A minibinder for a low molecular weight phosphotyrosine protein phosphatase

The target is the low molecular weight phosphotyrosine protein phosphatase of perching birds (Passeriformes), an enzyme that removes phosphate from tyrosine. The site is built mostly from loops, which display aromatic side chains among polar and charged ones.

Target sequence: MAAGEAKSVLFVCLGNICRSPIAEAVFRKLVTDEKVEHKWRTDSAAVSDWNVGRSPDSRALSCLRNHGIETAHKARQVTKEDFQTFDYILCMDENNLRDLNRKSNQVKDCKAKIELLGSYDPQKQLIIEDPYYGNEKDFETVYEQCLRCCKAFLEKPH

Starting minibinder, 64 residues long: QNYGFSGAQMARLRRKVAAFKRFIADSGNDSEEFLEHELDNFRHKLAENGLPLTVEELRDVLAQ

Computed backbone of the complex, before any changes:
Amino acid sequence: MAAGEAKSVLFVCLGNICRSPIAEAVFRKLVTDEKVEHKWRTDSAAVSDWNVGRSPDSRALSCLRNHGIETAHKARQVTKEDFQTFDYILCMDENNLRDLNRKSNQVKDCKAKIELLGSYDPQKQLIIEDPYYGNEKDFETVYEQCLRCCKAFLEKPH
Amino acid sequence: QNYGFSGAQMARLRRKVAAFKRFIADSGNDSEEFLEHELDNFRHKLAENGLPLTVEELRDVLAQ
Repeated sequence: MAAGEAKSVLFVCLGNICRSPIAEAVFRKLVTDEKVEHKWRTDSAAVSDWNVGRSPDSRALSCLRNHGIETAHKARQVTKEDFQTFDYILCMDENNLRDLNRKSNQVKDCKAKIELLGSYDPQKQLIIEDPYYGNEKDFETVYEQCLRCCKAFLEKPH
Repeated sequence: QNYGFSGAQMARLRRKVAAFKRFIADSGNDSEEFLEHELDNFRHKLAENGLPLTVEELRDVLAQ
């Protein structure tokens, strides 16, 4: 495989049907467009088990399709293994961060750097809000935040 | 009624409640099963955002 430079990123939100699937799909497209997809293992997951097995919310899928992006992701919950195998776990809001830090404290040899994805935003929009009870504009806002943050993240040394 | 929340928390709650009410009104689905599911989901999301409410309190805020 890509020798010594392969990295891994897991995008996390509460339910893994709205925000983190958008982030994952955006990141996957960015690395594919840059022809560096072989250097990255990319996935997304949920803090909660509420939606396990579901496809992303249809509004998230529509938002992605309007931007030329498809995904086949199925929601899954974060596992102890994720903390041991991913280099980065990038989450959407402070509640995610709190819950992930709590879970990581129960894991021996946590490898992952757990951060807010929004901390990479050049526009300083730190929090990526849950759009579930919102409208199409709220999903578009999530998309645009994820795009900016993923671009900035990818540009940094890894 | 402030449910033990700060003014800032109440402002957040009111925005989320308004968004929830619009979501329900726009859904075109008024089945009891759908409404019960979405109420439970909303209460869960509120709690995760630092705005825990009992079922009674949620129904009270929605009646306003």

Every structure and binding outcome here comes from computation, and none from measurement.

In the starting model, the binder gathers around the target's Y132 and Y133, using F20 and F23 from its first helix and E38, N41, F42 and K45 from its second. The second helix also reaches the target's W50, L14 and N95. Each step makes one or two swaps in the running best, which at first is the starting design. Positions always refer to the binder.

Step 1 swaps H to V at position 44, in the second helix, and is predicted to weaken binding greatly. The histidine rests against the target's W50, whereas the valine variant has no reliable placement on the target. A short, branched side chain may be unable to cover the broad tryptophan ring.

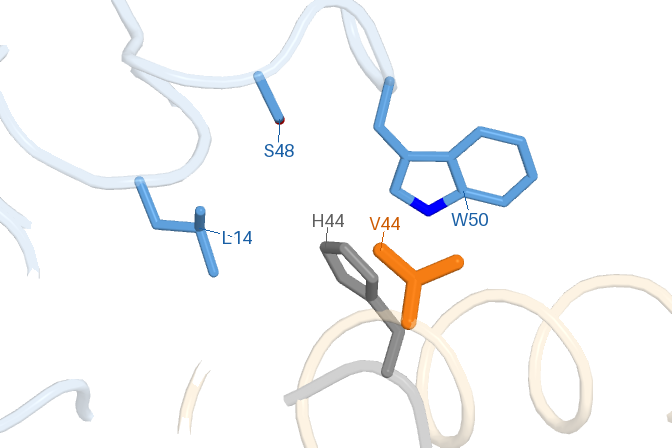
H to V at position 44, with the old side chain in gray, the new one in orange and target residues L14, S48 and W50 in blue. In every panel, a dashed line is a polar contact in that particular model; the text goes by what most predictions agree on, which may be fewer bonds.

Step 2 combines F to L at position 23 with N to S at position 49. Predicted binding falls sharply. F23 lies against the target's Y132 and Y133, and N49 hydrogen bonds to the target's N95. With both replaced, the modelled complex is uncertain, and the loss cannot be assigned to either swap.

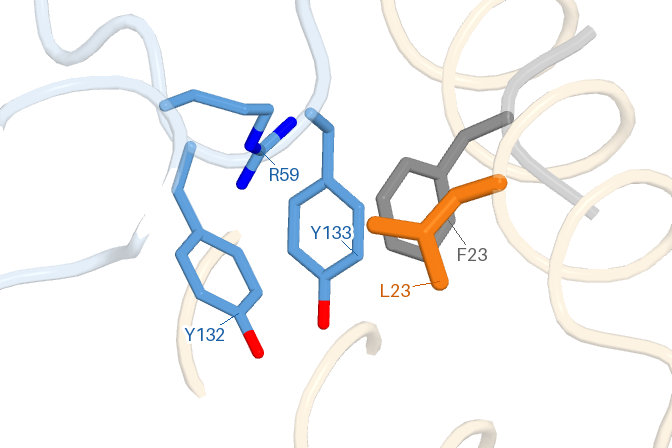
F to L at position 23, beside target residues R59, Y132 and Y133.

Step 3, E to I at position 38, is predicted to weaken binding severely. The glutamate hydrogen bonds to both target tyrosines and leans on Y132. An isoleucine side chain cannot form hydrogen bonds, which may be why no dependable complex emerges.

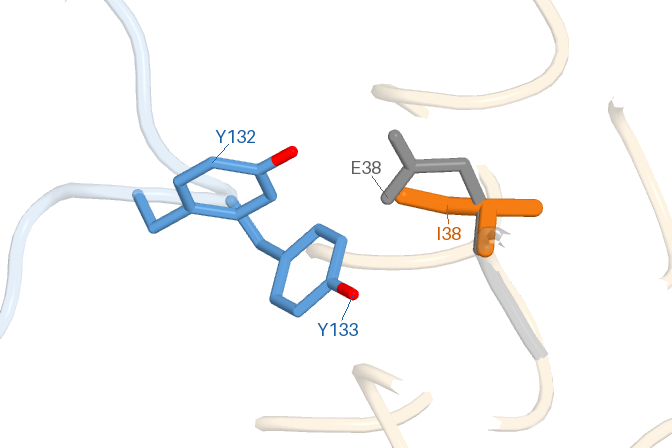
E to I at position 38, overlaid on the earlier pose with target residues Y132 and Y133.

Step 4 swaps H to F at position 44 and is predicted to strengthen binding greatly. Where histidine meets only W50, phenylalanine contacts the target's L14 and S48 as well. Its larger, less polar ring probably fills the space between these loop residues more completely. This variant becomes the running best.

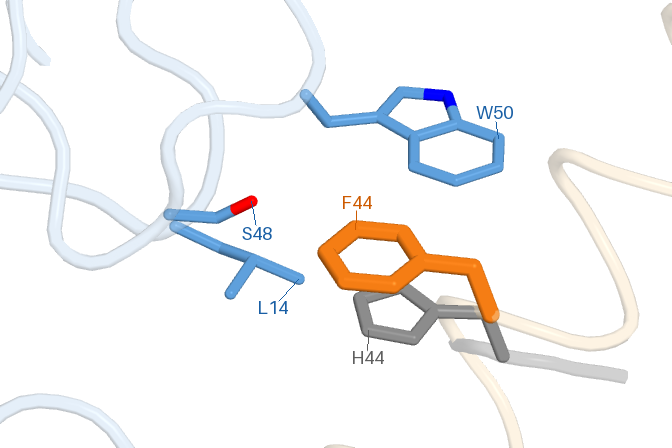
H to F at position 44, among target residues L14, S48 and W50.

Step 5 changes N to R at position 41, which is predicted to weaken binding. In the running best, the asparagine hydrogen bonds to the target's W50 and Y133. Arginine gives up those bonds and simply lies against W50 and Y132. Nearby, the binder's D40 leaves W50, F44 leaves the target's S48, E38 loses its backbone hydrogen bond with Y133, and K45 approaches the like charge of the target's R19. The compact amide seems to fit where a long, charged chain disturbs its neighbors, and N41 stays.

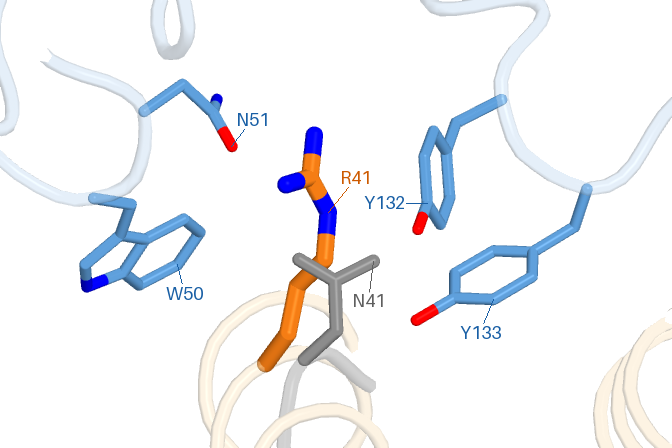
N to R at position 41, with target residues W50, N51, Y132 and Y133.

Step 6, K to M at position 45, leaves predicted binding about the same. The lysine forms a salt bridge with the target's D130 and runs alongside Y132 and Y133. Methionine loses the bridge but keeps the tyrosine contacts, while the binder's F23 slips off Y132. This suggests that a long, flexible chain against the rings can serve even without a charge. The running best retains lysine.

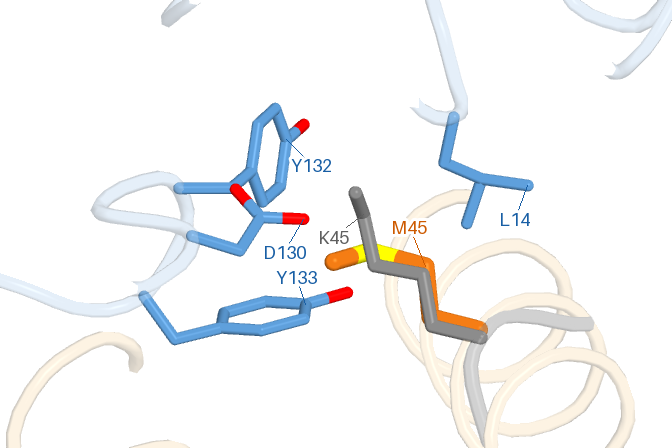
K to M at position 45, near target residues L14, D130, Y132 and Y133.

Step 7 swaps K to Y at position 45, and binding is predicted to be much weaker. Tyrosine touches the target's D130 and Y133, but has neither the salt bridge nor the contact with Y132. The binder's E38 also loses its packing against Y132 and its backbone hydrogen bond with Y133. A rigid ring apparently cannot follow the path that lysine or methionine takes.

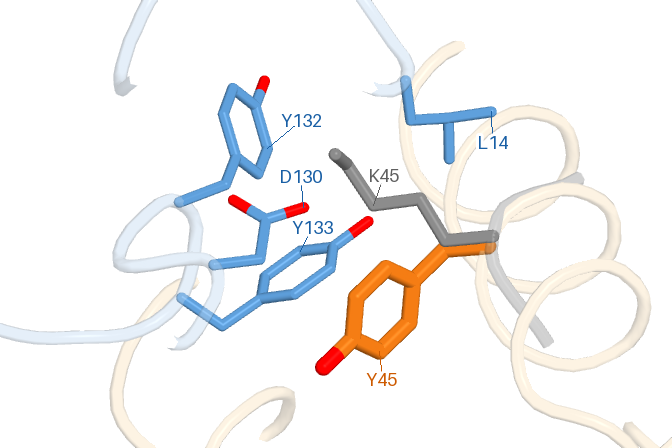
K to Y at position 45, near target residues L14, D130, Y132 and Y133.

Step 8 pairs A to Y at position 19, in the first helix, with H to Y at position 37, in the second. Together they are predicted to strengthen binding. A19 only grazes the target's Y133, whereas Y19 settles against it. H37 has no consistent partner, whereas Y37 hydrogen bonds to the target's R54. Both tyrosines plausibly help through greater reach, though their contributions cannot be separated. Both are carried forward with F44.

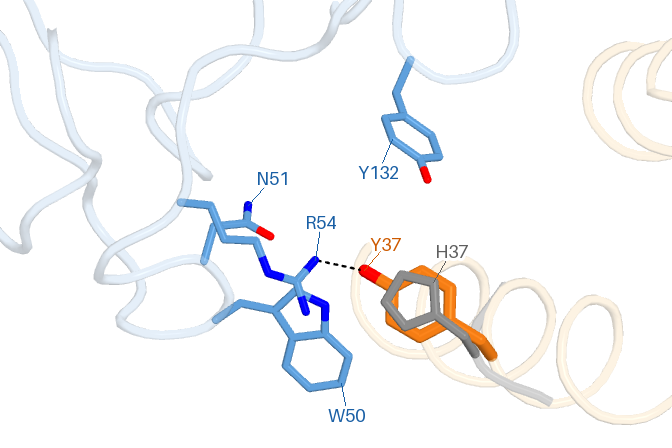
H to Y at position 37, with target residues W50, N51, R54 and Y132.

Step 9 makes the swap of F to L at position 23 alone, and is predicted to weaken binding greatly. Phenylalanine contacts the target's Y133 in the running best, and with leucine the binder finds no convincing position. Leucine is also hydrophobic, so the ring's size or flat shape appears to matter.

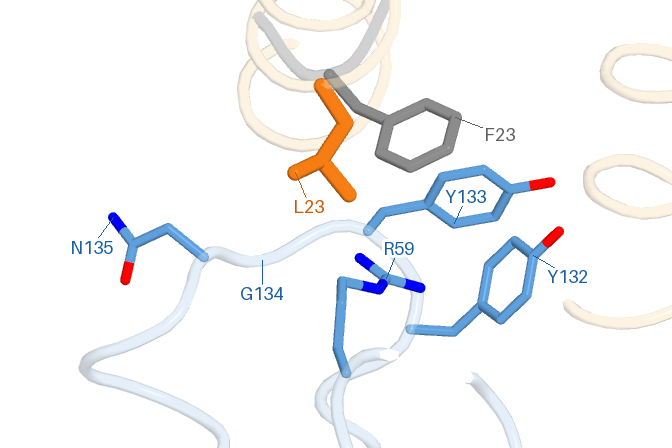
F to L at position 23, overlaid on the earlier pose with target residues R59, Y132, Y133, G134 and N135.

Step 10, F to W at position 42, brings a large drop in predicted binding. F42 presses against the target's Y133 and shares a backbone hydrogen bond with it. The tryptophan variant cannot be placed with confidence, perhaps because its double ring is too bulky for so close an approach.

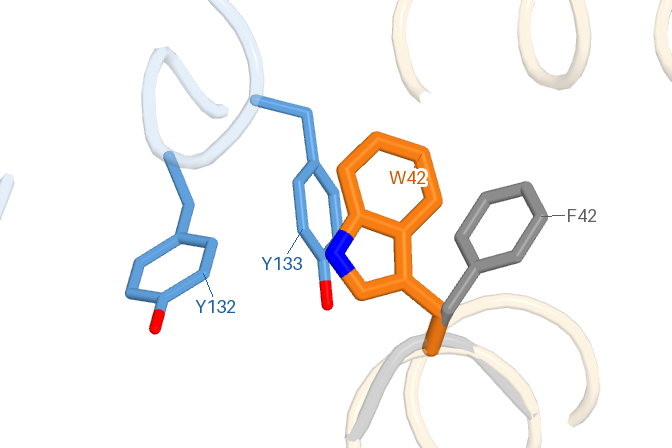
F to W at position 42, overlaid on the earlier pose with target residues Y132 and Y133.

Step 11 swaps F to I at position 44 and is predicted to weaken binding sharply. The ring spanning the target's L14, S48 and W50 is removed, and the complex becomes uncertain. Since valine also fares badly here, the position seems to need a flat aromatic face as well as nonpolar surface.

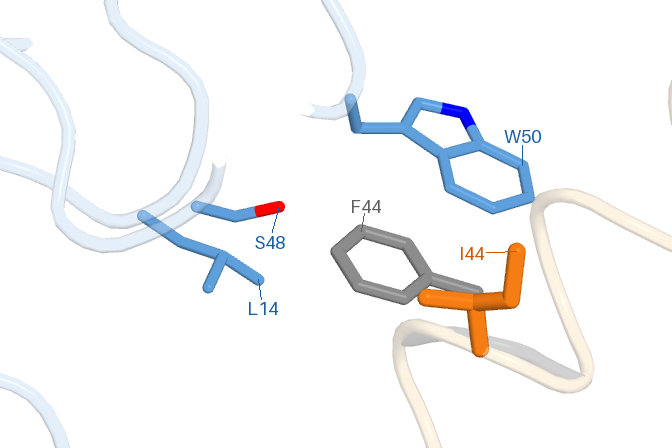
F to I at position 44, overlaid on the earlier pose with target residues L14, S48 and W50.

In step 12, E to L at position 38 makes predicted binding far weaker. Leucine cannot reproduce the glutamate's hydrogen bonds to the target's Y132 and Y133, and no trustworthy arrangement results. It suits a helix better than isoleucine does, so the missing polar group is the likelier explanation for both losses.

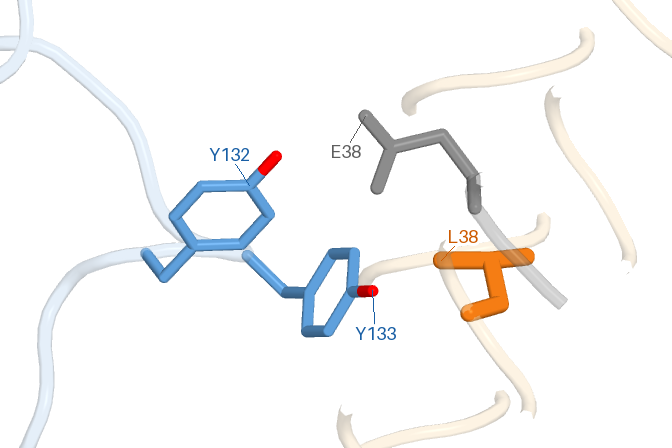
E to L at position 38, overlaid on the earlier pose with target residues Y132 and Y133.

Step 13 changes K to N at position 45 and is predicted to weaken binding greatly. Lysine reaches the target's D130 and both tyrosines, while the asparagine variant has no well-defined docking position. Given that uncharged methionine is tolerated, asparagine is probably too short and polar to lie along the rings.

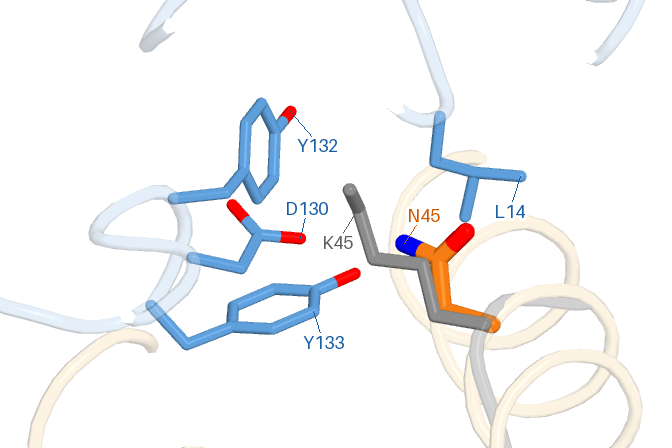
K to N at position 45, overlaid on the earlier pose with target residues L14, D130, Y132 and Y133.

Step 14 swaps E to Y at position 48, further along the second helix, and is predicted to strengthen binding. The glutamate touches the target's L14 but holds a negative charge near the target's D99. Tyrosine keeps the L14 contact, rests against N95, and hydrogen bonds to N96, D99 and the backbone of N95 and N96. The binder's Y37 also gains a hydrogen bond to W50, and N41 now packs against that ring. Replacing repulsion with hydrogen bonding likely explains the gain, and Y48 joins the running best.

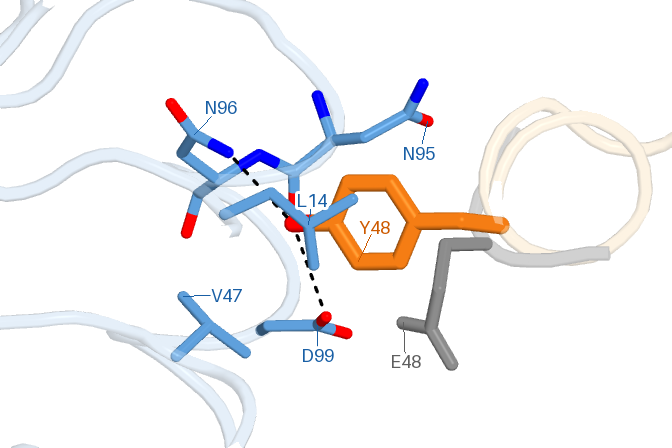
E to Y at position 48, among target residues L14, V47, N95, N96 and D99.

Step 15, K to G at position 45, is predicted to weaken binding severely. Glycine keeps none of the lysine's contacts with the target's D130, Y132 and Y133, and the adjacent F44 loses touch with W50. Besides leaving a gap, glycine may loosen the helix.

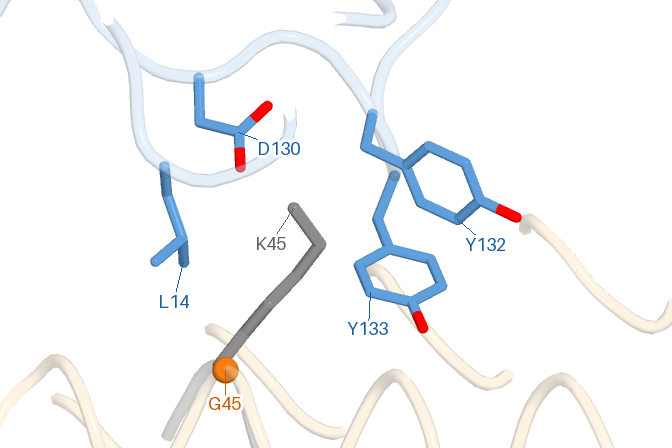
K to G at position 45, near target residues L14, D130, Y132 and Y133.

Step 16 swaps F to I at position 20, in the first helix, and predicted binding falls steeply. F20 is among the rings surrounding the target's Y133, and the variant lacks a credible bound position. As at position 23, a smaller aliphatic group seems a poor substitute for phenylalanine.

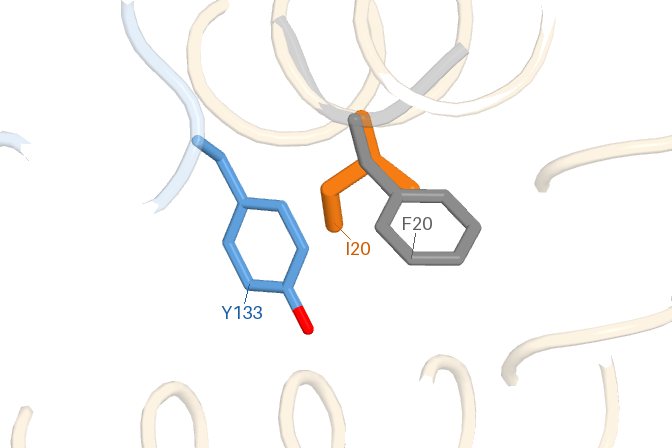
F to I at position 20, overlaid on the earlier pose with target residue Y133.

Step 17 combines F to K at position 23 with E to D at position 38, and is predicted to weaken binding greatly. Both original residues contact the target's Y132 and Y133, and the variant gives no reliable complex. Lysine replaces a ring with a charge, while aspartate keeps the acid but shortens its reach. Either or both could be responsible.

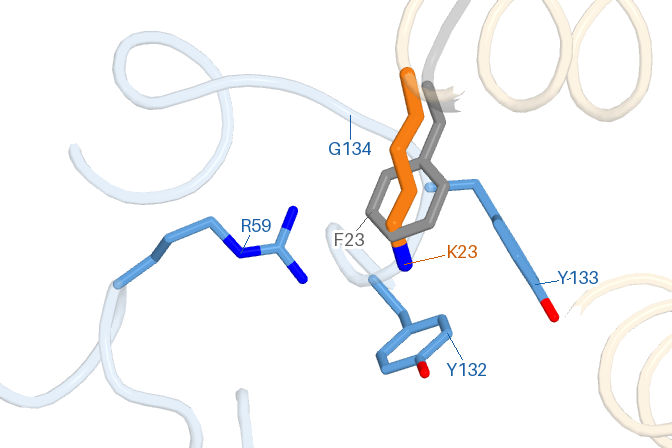
F to K at position 23, beside target residues R59, Y132, Y133 and G134.

Step 18 repeats K to Y at position 45, now with Y19, Y37 and Y48 in the binder. Predicted binding is again much weaker. Of the lysine's partners on the target, tyrosine retains only Y133. E38 also loses its hydrogen bonding to Y133, and F44 parts from W50. The gains elsewhere do not appear to make room for a ring here.

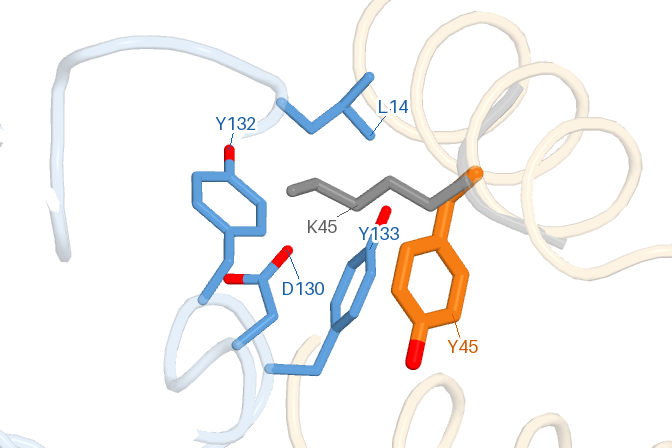
K to Y at position 45, with target residues L14, D130, Y132 and Y133.

Step 19 pairs F to V at position 23 with K to L at position 45, and is predicted to weaken binding sharply. The swaps shorten side chains that lie against the target's Y132 and Y133 and remove the salt bridge to D130, leaving the binder's placement uncertain. Step 9 suggests that losing F23 could be enough, so the effect of leucine at position 45 remains unknown.

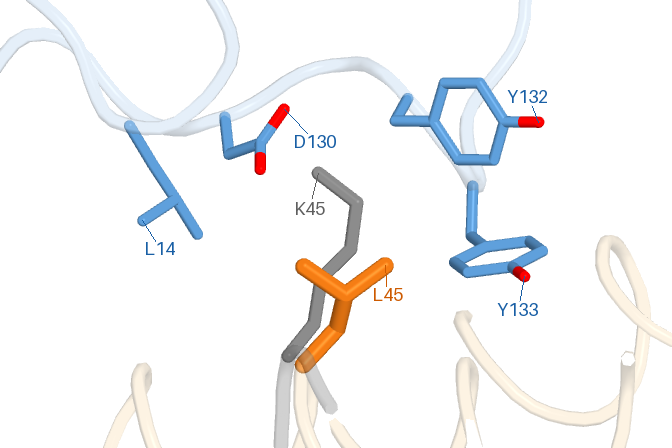
K to L at position 45, near target residues L14, D130, Y132 and Y133.

The best design overall comes from step 14. It carries A to Y at position 19, H to Y at position 37, H to F at position 44 and E to Y at position 48. Its interface is modelled with confidence, and it is predicted to bind far more strongly than the start.

Final sequence: QNYGFSGAQMARLRRKVAYFKRFIADSGNDSEEFLEYELDNFRFKLAYNGLPLTVEELRDVLAQ

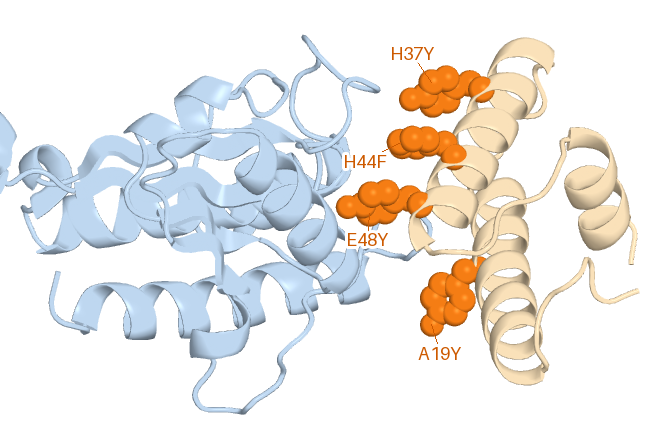
The final complex, with the target in pale blue, the binder in pale orange and the side chains that differ from the start as orange spheres.

Around the target's Y132 and Y133, the predictions favor phenylalanines at positions 20, 23 and 42, with hydrogen bonds from glutamate at 38 and asparagine at 41. Position 45 suits a long, flexible chain, either lysine or methionine. Position 44 favors phenylalanine against the target's L14 and W50, and position 48 a tyrosine that reaches N95, N96 and D99. Tyrosines at 19 and 37 help as a pair, although only Y37 keeps a clear contact in the final model.

The predictions argue against aliphatic replacements for the rings at 20, 23 and 44, nonpolar residues at 38, arginine at 41 and tryptophan at 42. They also disfavor a short side chain or a tyrosine at 45, and a negative charge at 48 beside the target's D99.